A tryptophan on a helix lined with leucine and isoleucine side chains was the most distinctive residue of the site, a largely nonpolar surface bordered by charged groups. The target was a C-type lectin domain-containing protein from oysters (Ostreidae), possibly a single domain of it, and the binder was a helical miniprotein of 69 residues. All structures and effects described here came from calculation, and none from experiment.

Target sequence: MIKIVIVLVALTTFASTERVCNDGWVPYNNQCYLFSTSADNFANAVAICSGEGSNLVEVRTAEEEAWIWLQSLIRRFKILWIGLTDVVNQNKYVYPSSGRKPIYTNWEKGQPQIGTNEDCAALQSGSRKWHDYPCNRKMHYICKKPAKHYV

Starting binder sequence: MARRGRRLSVEEVREALAEVFEEYGLSDKLEESMRVYKKARDKGLGPLEELEQFESPEELKEFLREVLQ

Co-folded model of the target and the binder:
């Protein structure tokens, strides 16, 4: 196992040693993250990330969230969009990229609130919990895409 | 420039996070945060370099209190 893994990793690692992120993107766990320099509404954040060949970050695991959260503290993000919304089907929060329901969630107790005007999910840095907000609020956001080989 | 002071050690970062997280009711997030920080630091991927660039643990704690409010 270890010898086979080392040989396979060495072969794929040499082929993938340039699996770095583009300038301005931060690598973690074979993903590339772009932290916004300005705030925007949810729809614009989704569109901007899509234009970068990526998605507004869809938080998949507690580990990913912990990393995103620490990065957000360093950047003084008090609140940030995460890719989760119930705009299409009220009270059914899904990932915008796929329409699928999340497995990992981190809602604050009593969240999301049942209401027509708060349809987009955000992470509050002070609590490290999710709340829903009006989608037209302007918040910082994070784009995420897989690391790729250079051509 | 952060180069006037030394980089904080992993233990200094841990102590600062532990103290401030307790103040804000985030103590249950400490171990996961340290695991993630060390993983990023050890691999040189997604470094949390700014946590280490404070001149002292007290400056890091003041920063964290400011952000977590």
């Amino acid at each position: 196992m270890i010898k086979i893994v080392i040989v396979l990793v060495a072969l794929t690692t040499f082929a993938s040693t340039e699996r770095v992120c583009n300038d301005g993107w931060v690598p973690y766990n074979n993903q590339c993250y772009l932290f916004s320099t300005s705030a925007d509404n949810f729809a614009n954040a989704v569109a901007i990330c899509s234009g970068e060949g990526s998605n507004l970050v869809e938080v998949r695991t507690a580990e990913e969230e912990a990393w995103i959260w620490l990065q957000s503290l360093i950047r003084r993000f008090k609140i940030l969009w995460i890719g989760l919304t119930d705009v299409v089907n009220q009270n059914k929060y899904v990932y915008p990229s796929s329409g699928r329901k999340p497995i990992y969630t981190n809602w604050e107790k009593g969240q999301p609130q049942i209401g027509t005007n708060e349809d987009c999910a955000a992470l509050q840095s002070g609590s490290r919990k999710w709340h829903d907000y009006p989608c037209n609020r302007k918040m910082h956001y994070i784009c995420k895409k897989p690391a790729k080989h250079y051509v | 420039m952060a180069r006037r002071g030394r980089r904080l050690s992993v233990e200094e970062v841990r102590e600062a996070l532990a103290e401030v997280f307790e103040e804000y009711g985030l103590s249950d997030k400490l171990e996961e945060s340290m695991r993630v920080y060390k993983k990023a630091r050890d691999k040189g991927l997604g470094p949390l370099e700014e946590l280490e660039q404070f001149e002292s643990p007290e400056e890091l704690k003041e920063f964290l209190r400011e952000v977590l409010q």

In the starting model, the binder's second helix lay against target Ala66, Trp67, Trp69 and Leu70, while its third and fourth helices covered target Leu73 and Ile74. Each round made one edit to the working design, the best sequence up to that point, and was judged against it.

Round 1 introduced F63P, which was predicted to impair binding severely. Binder Phe63, in the fourth helix, had rested against target Leu73, Ile74 and Arg76, and the proline variant could not be placed reliably on the target. Proline offers much less nonpolar surface and lacks the amide hydrogen used in helical hydrogen bonding, so both packing and helix geometry may have suffered. The edit was discarded.

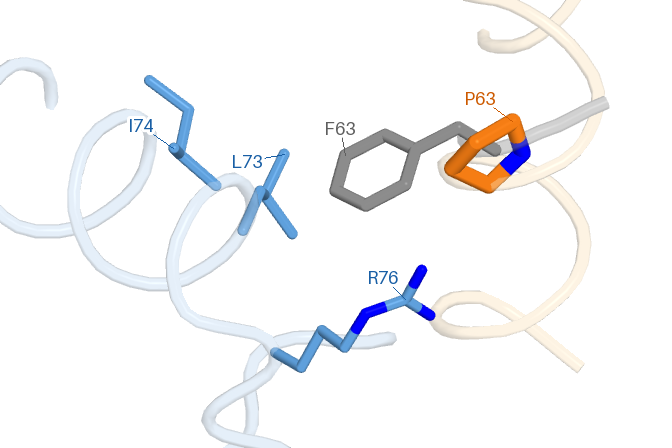
F63P, laid onto the earlier design's pose, is shown with target Leu73, Ile74 and Arg76, with the old side chain in gray, the new one in orange and target residues in blue. These views use one predicted model apiece and draw its polar contacts as dashes; only those that persist from model to model count as bonds in the text.

In round 2, L48Y left predicted binding about where it had been. Leu48, in the binder's third helix, had touched target Leu70, Gln71 and Ile74, whereas the tyrosine made no consistent contact. The contacts did not explain why this loss cost so little. Leucine was retained.

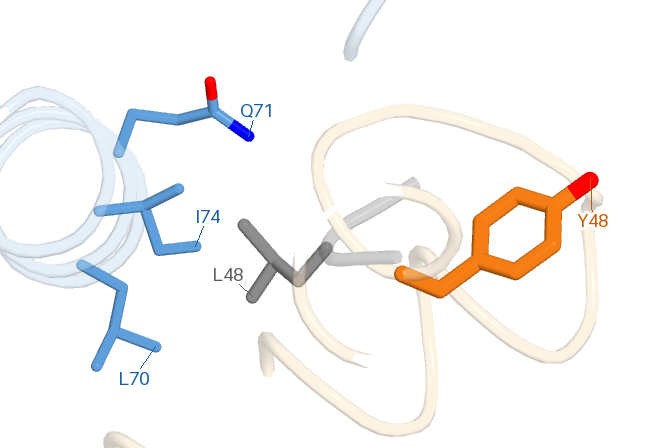
L48Y is shown with target Leu70, Gln71 and Ile74.

With V36W, in round 3, the design came out far behind in the prediction. Binder Val36, in the second helix, had nestled against target Ala66, Trp67 and Leu70. No dependable binding arrangement emerged with tryptophan, probably because its large indole ring could not fit where the two helices approached closely. Valine stayed.

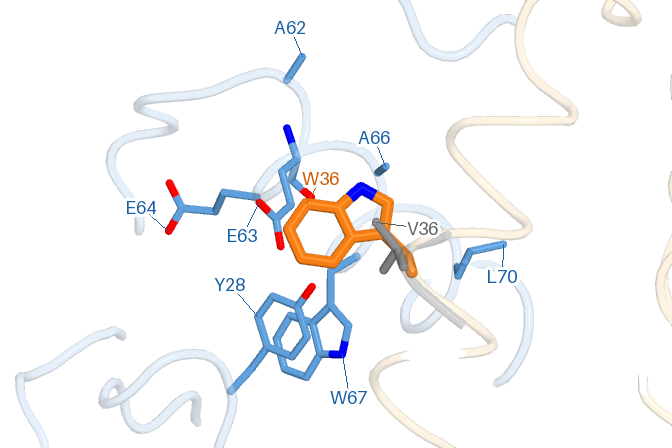
V36W, laid onto the earlier design's pose, is shown with target Tyr28, Ala62, Glu63, Glu64, Ala66, Trp67 and Leu70.

Round 4 tested E32A, an edit expected to hurt binding greatly. Glu32, a turn earlier on the same binder helix, had lain against target Ala62 and Ala66 and formed a salt bridge with target Arg128. The alanine variant's position on the target was uncertain. Shortening the side chain removed both the charge and much of the packing surface, either of which could have mattered. The edit was dropped.

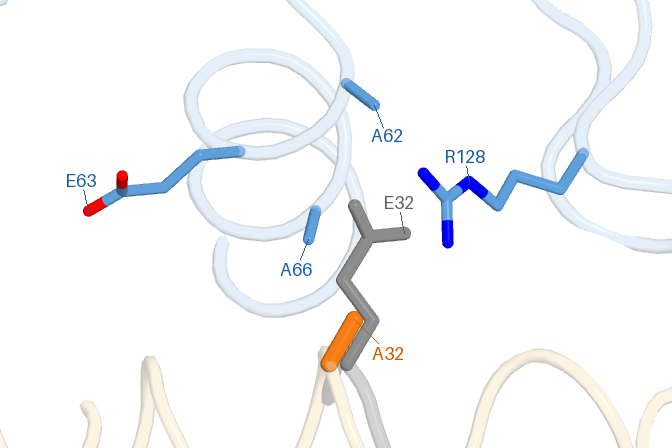
E32A is shown with target Ala62, Glu63, Ala66 and Arg128.

The V36L variant of round 5 was predicted to bind much more weakly. In place of the binder valine's fit against target Ala66, Trp67 and Leu70, there was again no trustworthy model of the complex. Leucine is also nonpolar and only one carbon larger, but it reaches farther from the backbone. Together with the tryptophan result, this suggested a space with little room beyond valine, which was kept.

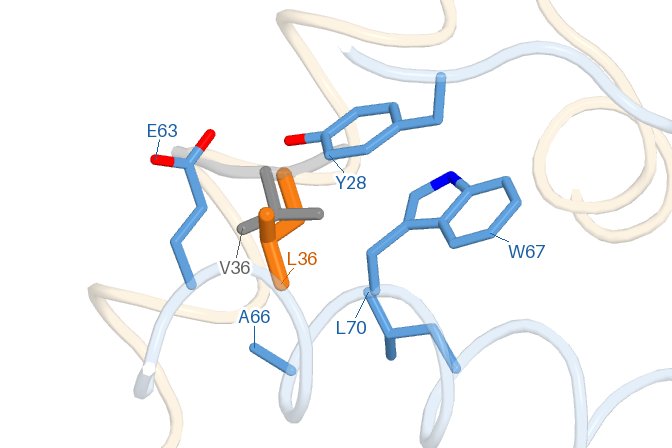
V36L, laid onto the earlier design's pose, is shown with target Tyr28, Glu63, Ala66, Trp67 and Leu70.

F21I followed in round 6 and fell far behind in the prediction. Phe21, in the binder's first helix, had leaned on target Trp69. Isoleucine still touched that residue, but the binder shifted: its Glu32 lost contact with target Ala66 and the salt bridge to Arg128, and its Ser33 left target Leu70. The phenyl ring may therefore have set a spacing against the tryptophan that held the second helix in place. The edit was not adopted.

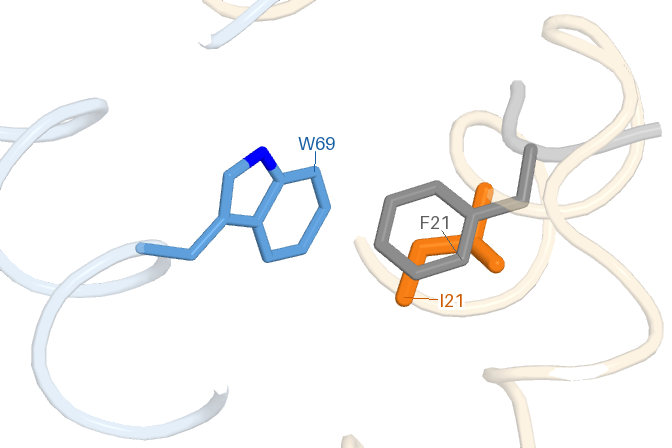
F21I is shown with target Trp69.

Round 7 put F21R at the same position, and this too was predicted to impair binding heavily. The phenylalanine's contact with target Trp69 gave way to a complex that could not be modelled with confidence. Arginine can stack on tryptophan, but it is flexible and costly to bury. Since neither it nor isoleucine could stand in, the rigid aromatic shape of binder Phe21 seemed important, and it remained.

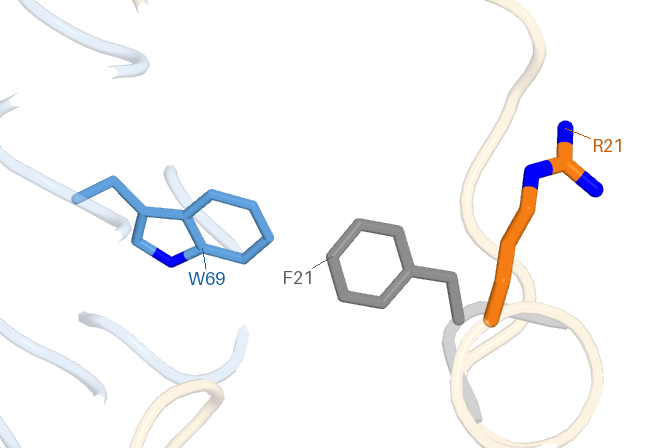
F21R, laid onto the earlier design's pose, is shown with target Trp69.

In round 8 the edit was E32Y, and the variant was predicted to bind far more weakly. It found no well-defined placement, whereas binder Glu32 had touched target Ala62 and Ala66 and paired with Arg128. Tyrosine offered ample surface but no negative charge. With both a small and a large neutral residue faring poorly, loss of the salt bridge was the simplest shared explanation, although a poor fit could not be excluded. Glutamate was kept.

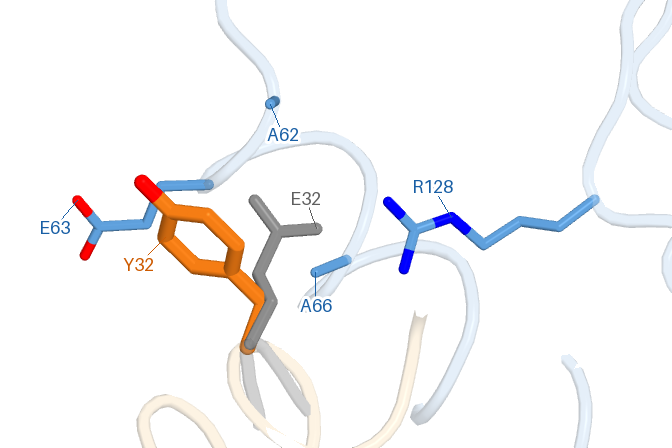
E32Y, laid onto the earlier design's pose, is shown with target Ala62, Glu63, Ala66 and Arg128.

Round 9 made the edit F63M, which was predicted to improve binding. Methionine preserved the phenylalanine's contacts with target Leu73, Ile74 and Arg76. Nearby, binder Leu64 came to touch target Leu73 and binder Leu68 reached target Gly126, while a backbone hydrogen bond between binder Glu66 and target Lys78 was lost. A flexible nonpolar side chain that, unlike proline, suits a helix may have let the fourth helix settle more closely. F63M entered the working design.

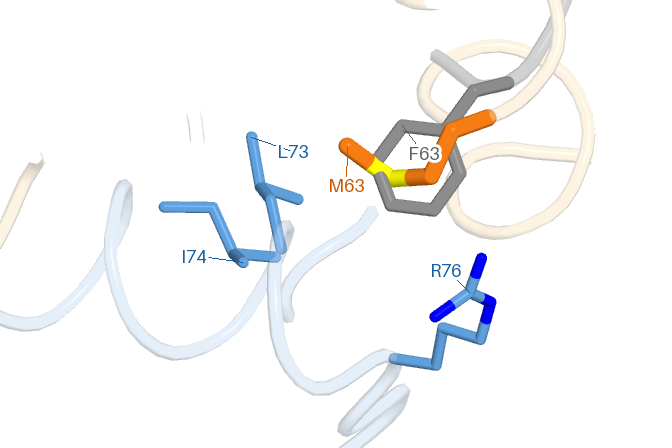
F63M is shown with target Leu73, Ile74 and Arg76.

E50K, in round 10, made no appreciable difference to the prediction. In the working design, Glu50 of the binder's third helix had touched target Ile74 and formed a salt bridge with Arg75. Lysine made no lasting contact, and a separate salt bridge from binder Arg35 to target Glu63 also disappeared. These pairs may have been exposed enough for water to weaken their contribution. The edit was not carried forward.

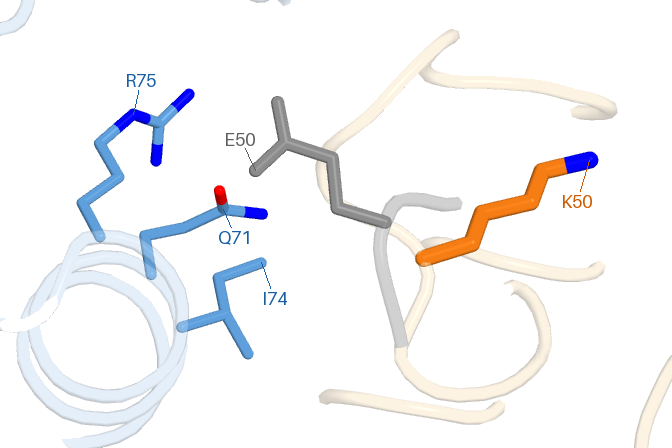
E50K is shown with target Gln71, Ile74 and Arg75.

Round 11 tried K39Q, which was expected to hurt binding substantially. Lys39, late in the binder's second helix, had lain against target Tyr28, hydrogen-bonded to Asn29 and formed a salt bridge with Glu63. The shorter, neutral glutamine only grazed these residues. The backbone hydrogen bond between binder Glu66 and target Lys78 returned, but apparently could not make up for the lysine's interactions in this design. Lysine was retained.

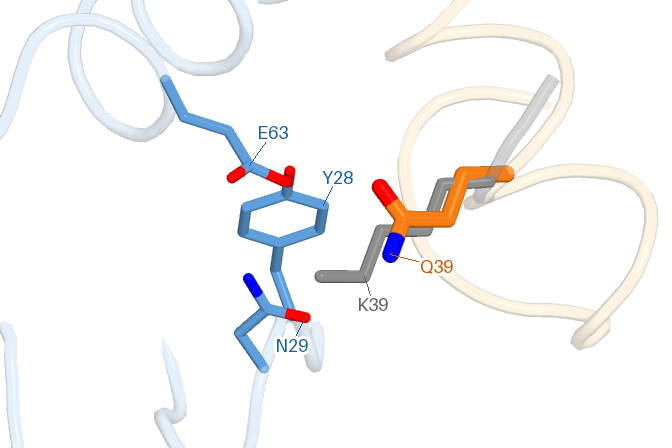
K39Q is shown with target Tyr28, Asn29 and Glu63.

The L45E variant of round 12 came out ahead in the prediction. Leu45, in the loop between the binder's second and third helices, had touched target Pro27, while the glutamate showed no persistent contact. Direct contacts thus did not account for the gain, although a charged side chain may have suited a partly exposed loop better than a greasy one. The working design now carried F63M and L45E.

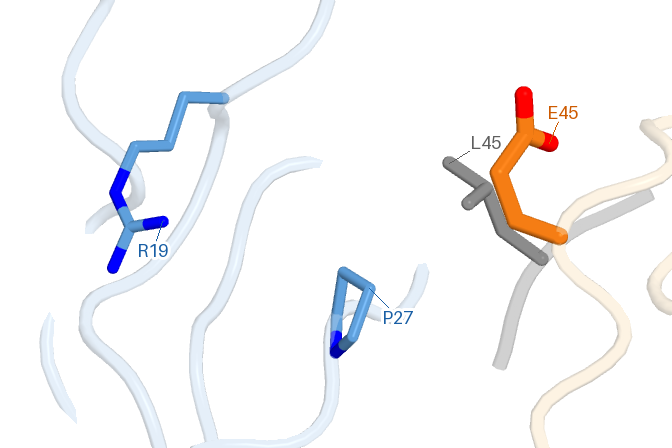
L45E is shown with target Arg19 and Pro27.

In round 13, K43R was predicted neither to help nor to hurt noticeably. Lys43, at the end of the binder's second helix, had no regular partner on the target, and arginine added a hydrogen bond to target Asn29. A bond at the rim of an interface competes with water, which may be why it brought no clear gain. The working design stood.

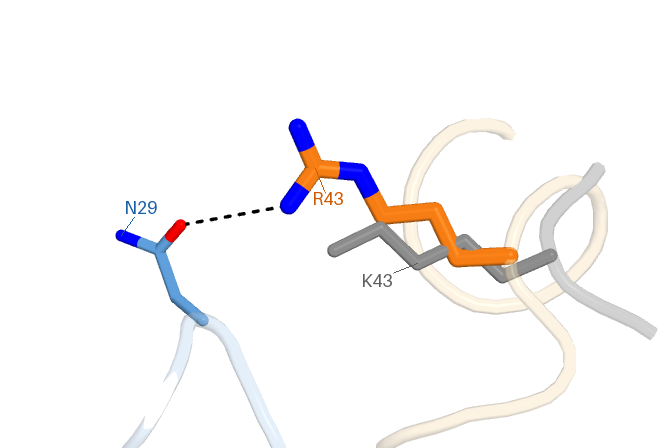
K43R is shown with target Asn29.

For L64P, in round 14, the prediction was much weaker binding. Binder Leu64 had been touching target Leu73, and with proline the binder could no longer be positioned convincingly. As at position 63, proline probably disturbed the fourth helix as well as removing nonpolar surface, so the leucine's own contribution could not be separated out. The edit was rejected.

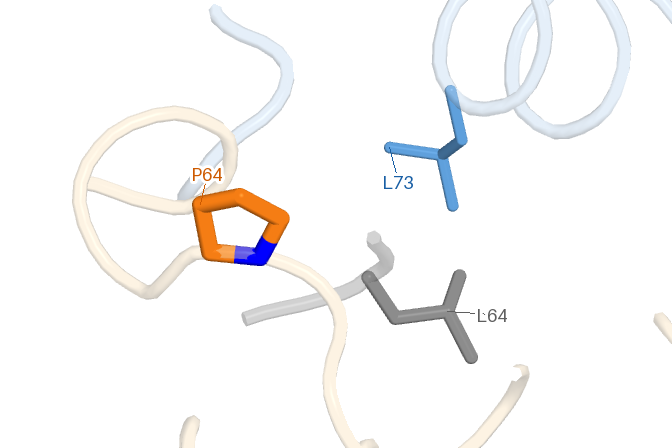
L64P, laid onto the earlier design's pose, is shown with target Leu73.

Round 15 repeated K39Q on the design containing L45E, and predicted binding was essentially unchanged. Here binder Lys39 had the hydrogen bond to target Asn29 and the salt bridge to Glu63, but no longer lay against Tyr28. Glutamine merely brushed Glu63. The contrast with round 11 suggested that the lysine's value depended on its surroundings, perhaps on the Tyr28 contact or on the neighboring binder loop. The edit was left out.

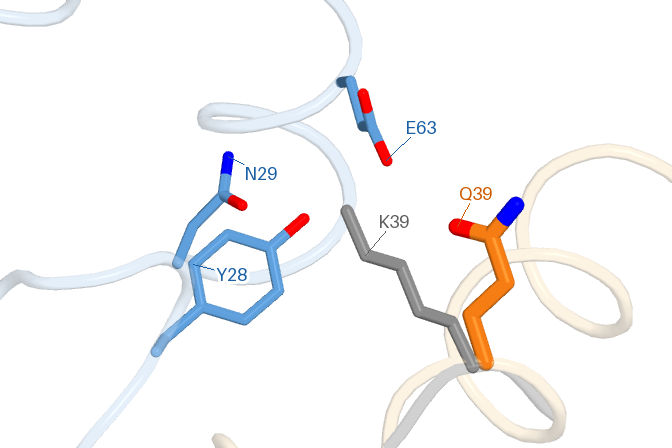
K39Q is shown in the Glu45-containing design with target Tyr28, Asn29 and Glu63.

K39R, in round 16, came out level with the working design in the prediction. Arginine kept the positive charge and reproduced both the hydrogen bond to target Asn29 and the salt bridge to target Glu63. Since lysine, arginine and glutamine all fared alike in this background, binder position 39 appeared to have become tolerant. Lysine stayed in place.

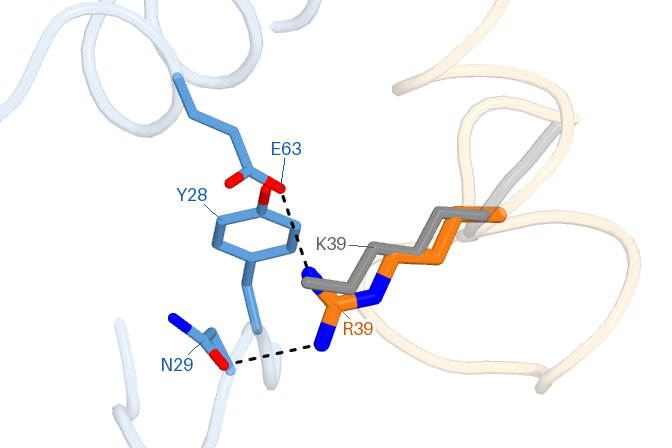
K39R is shown with target Tyr28, Asn29 and Glu63.

Round 17 introduced P47N, and the variant was predicted to bind more tightly. Pro47, in the binder loop leading into the third helix, had touched target Val26 and made a backbone hydrogen bond to Gln71. Asparagine kept both, and the adjacent binder Gly46 gained its own backbone hydrogen bond to target Gln71. Releasing the constraint of the proline ring may have allowed the loop to turn its backbone toward the target. The edit was adopted.

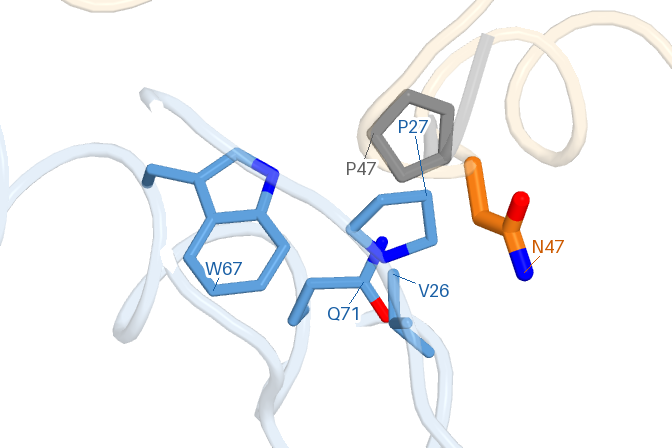
P47N is shown with target Val26, Pro27, Trp67 and Gln71.

The best design overall combined F63M, L45E and P47N, and came out far ahead of the starting binder in the prediction, with a confidently modelled interface. In that model, binder Glu45 lay against target Pro27 and Tyr28 and hydrogen-bonded to the backbone of Asn29, interactions not seen consistently when it was introduced. The backbone of binder Gly46 formed hydrogen bonds with target Trp67, Gln71 and the backbone of Pro27.

Final binder sequence: MARRGRRLSVEEVREALAEVFEEYGLSDKLEESMRVYKKARDKGEGNLEELEQFESPEELKEMLREVLQ

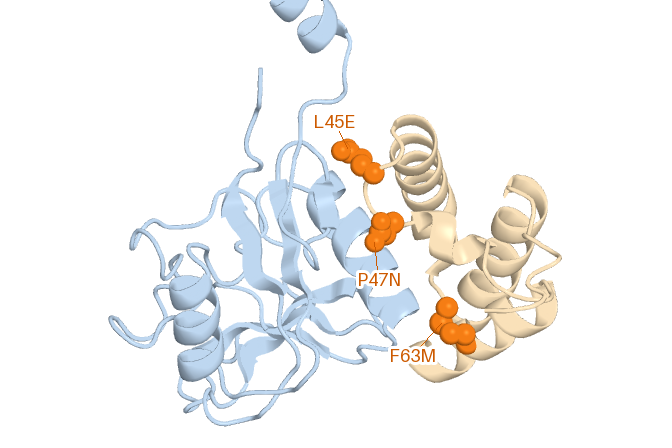
The whole final complex is shown with the target in pale blue, the binder in pale orange and the side chains that differ from the start as orange spheres.

Taken together, the predictions favored an aromatic phenylalanine at binder position 21 against target Trp69, a glutamate at 32 paired with target Arg128, and a compact valine at 36 against target Trp67 and Leu70. Over target Leu73, Ile74 and Arg76, they favored an unbroken helix bearing nonpolar side chains, with methionine preferred to phenylalanine at 63 and leucine retained at 64. Beside target Val26, Pro27 and Gln71, they favored a polar binder loop, with Glu45 and Asn47 flanking a glycine whose backbone could form hydrogen bonds. A positive charge at 39, facing target Glu63, was the safer choice, though its value depended on context, and the edits tried at 43, 48 and 50 mattered little. The predictions argued against larger side chains at 36, neutral ones at 32, isoleucine or arginine at 21, and proline within the fourth helix.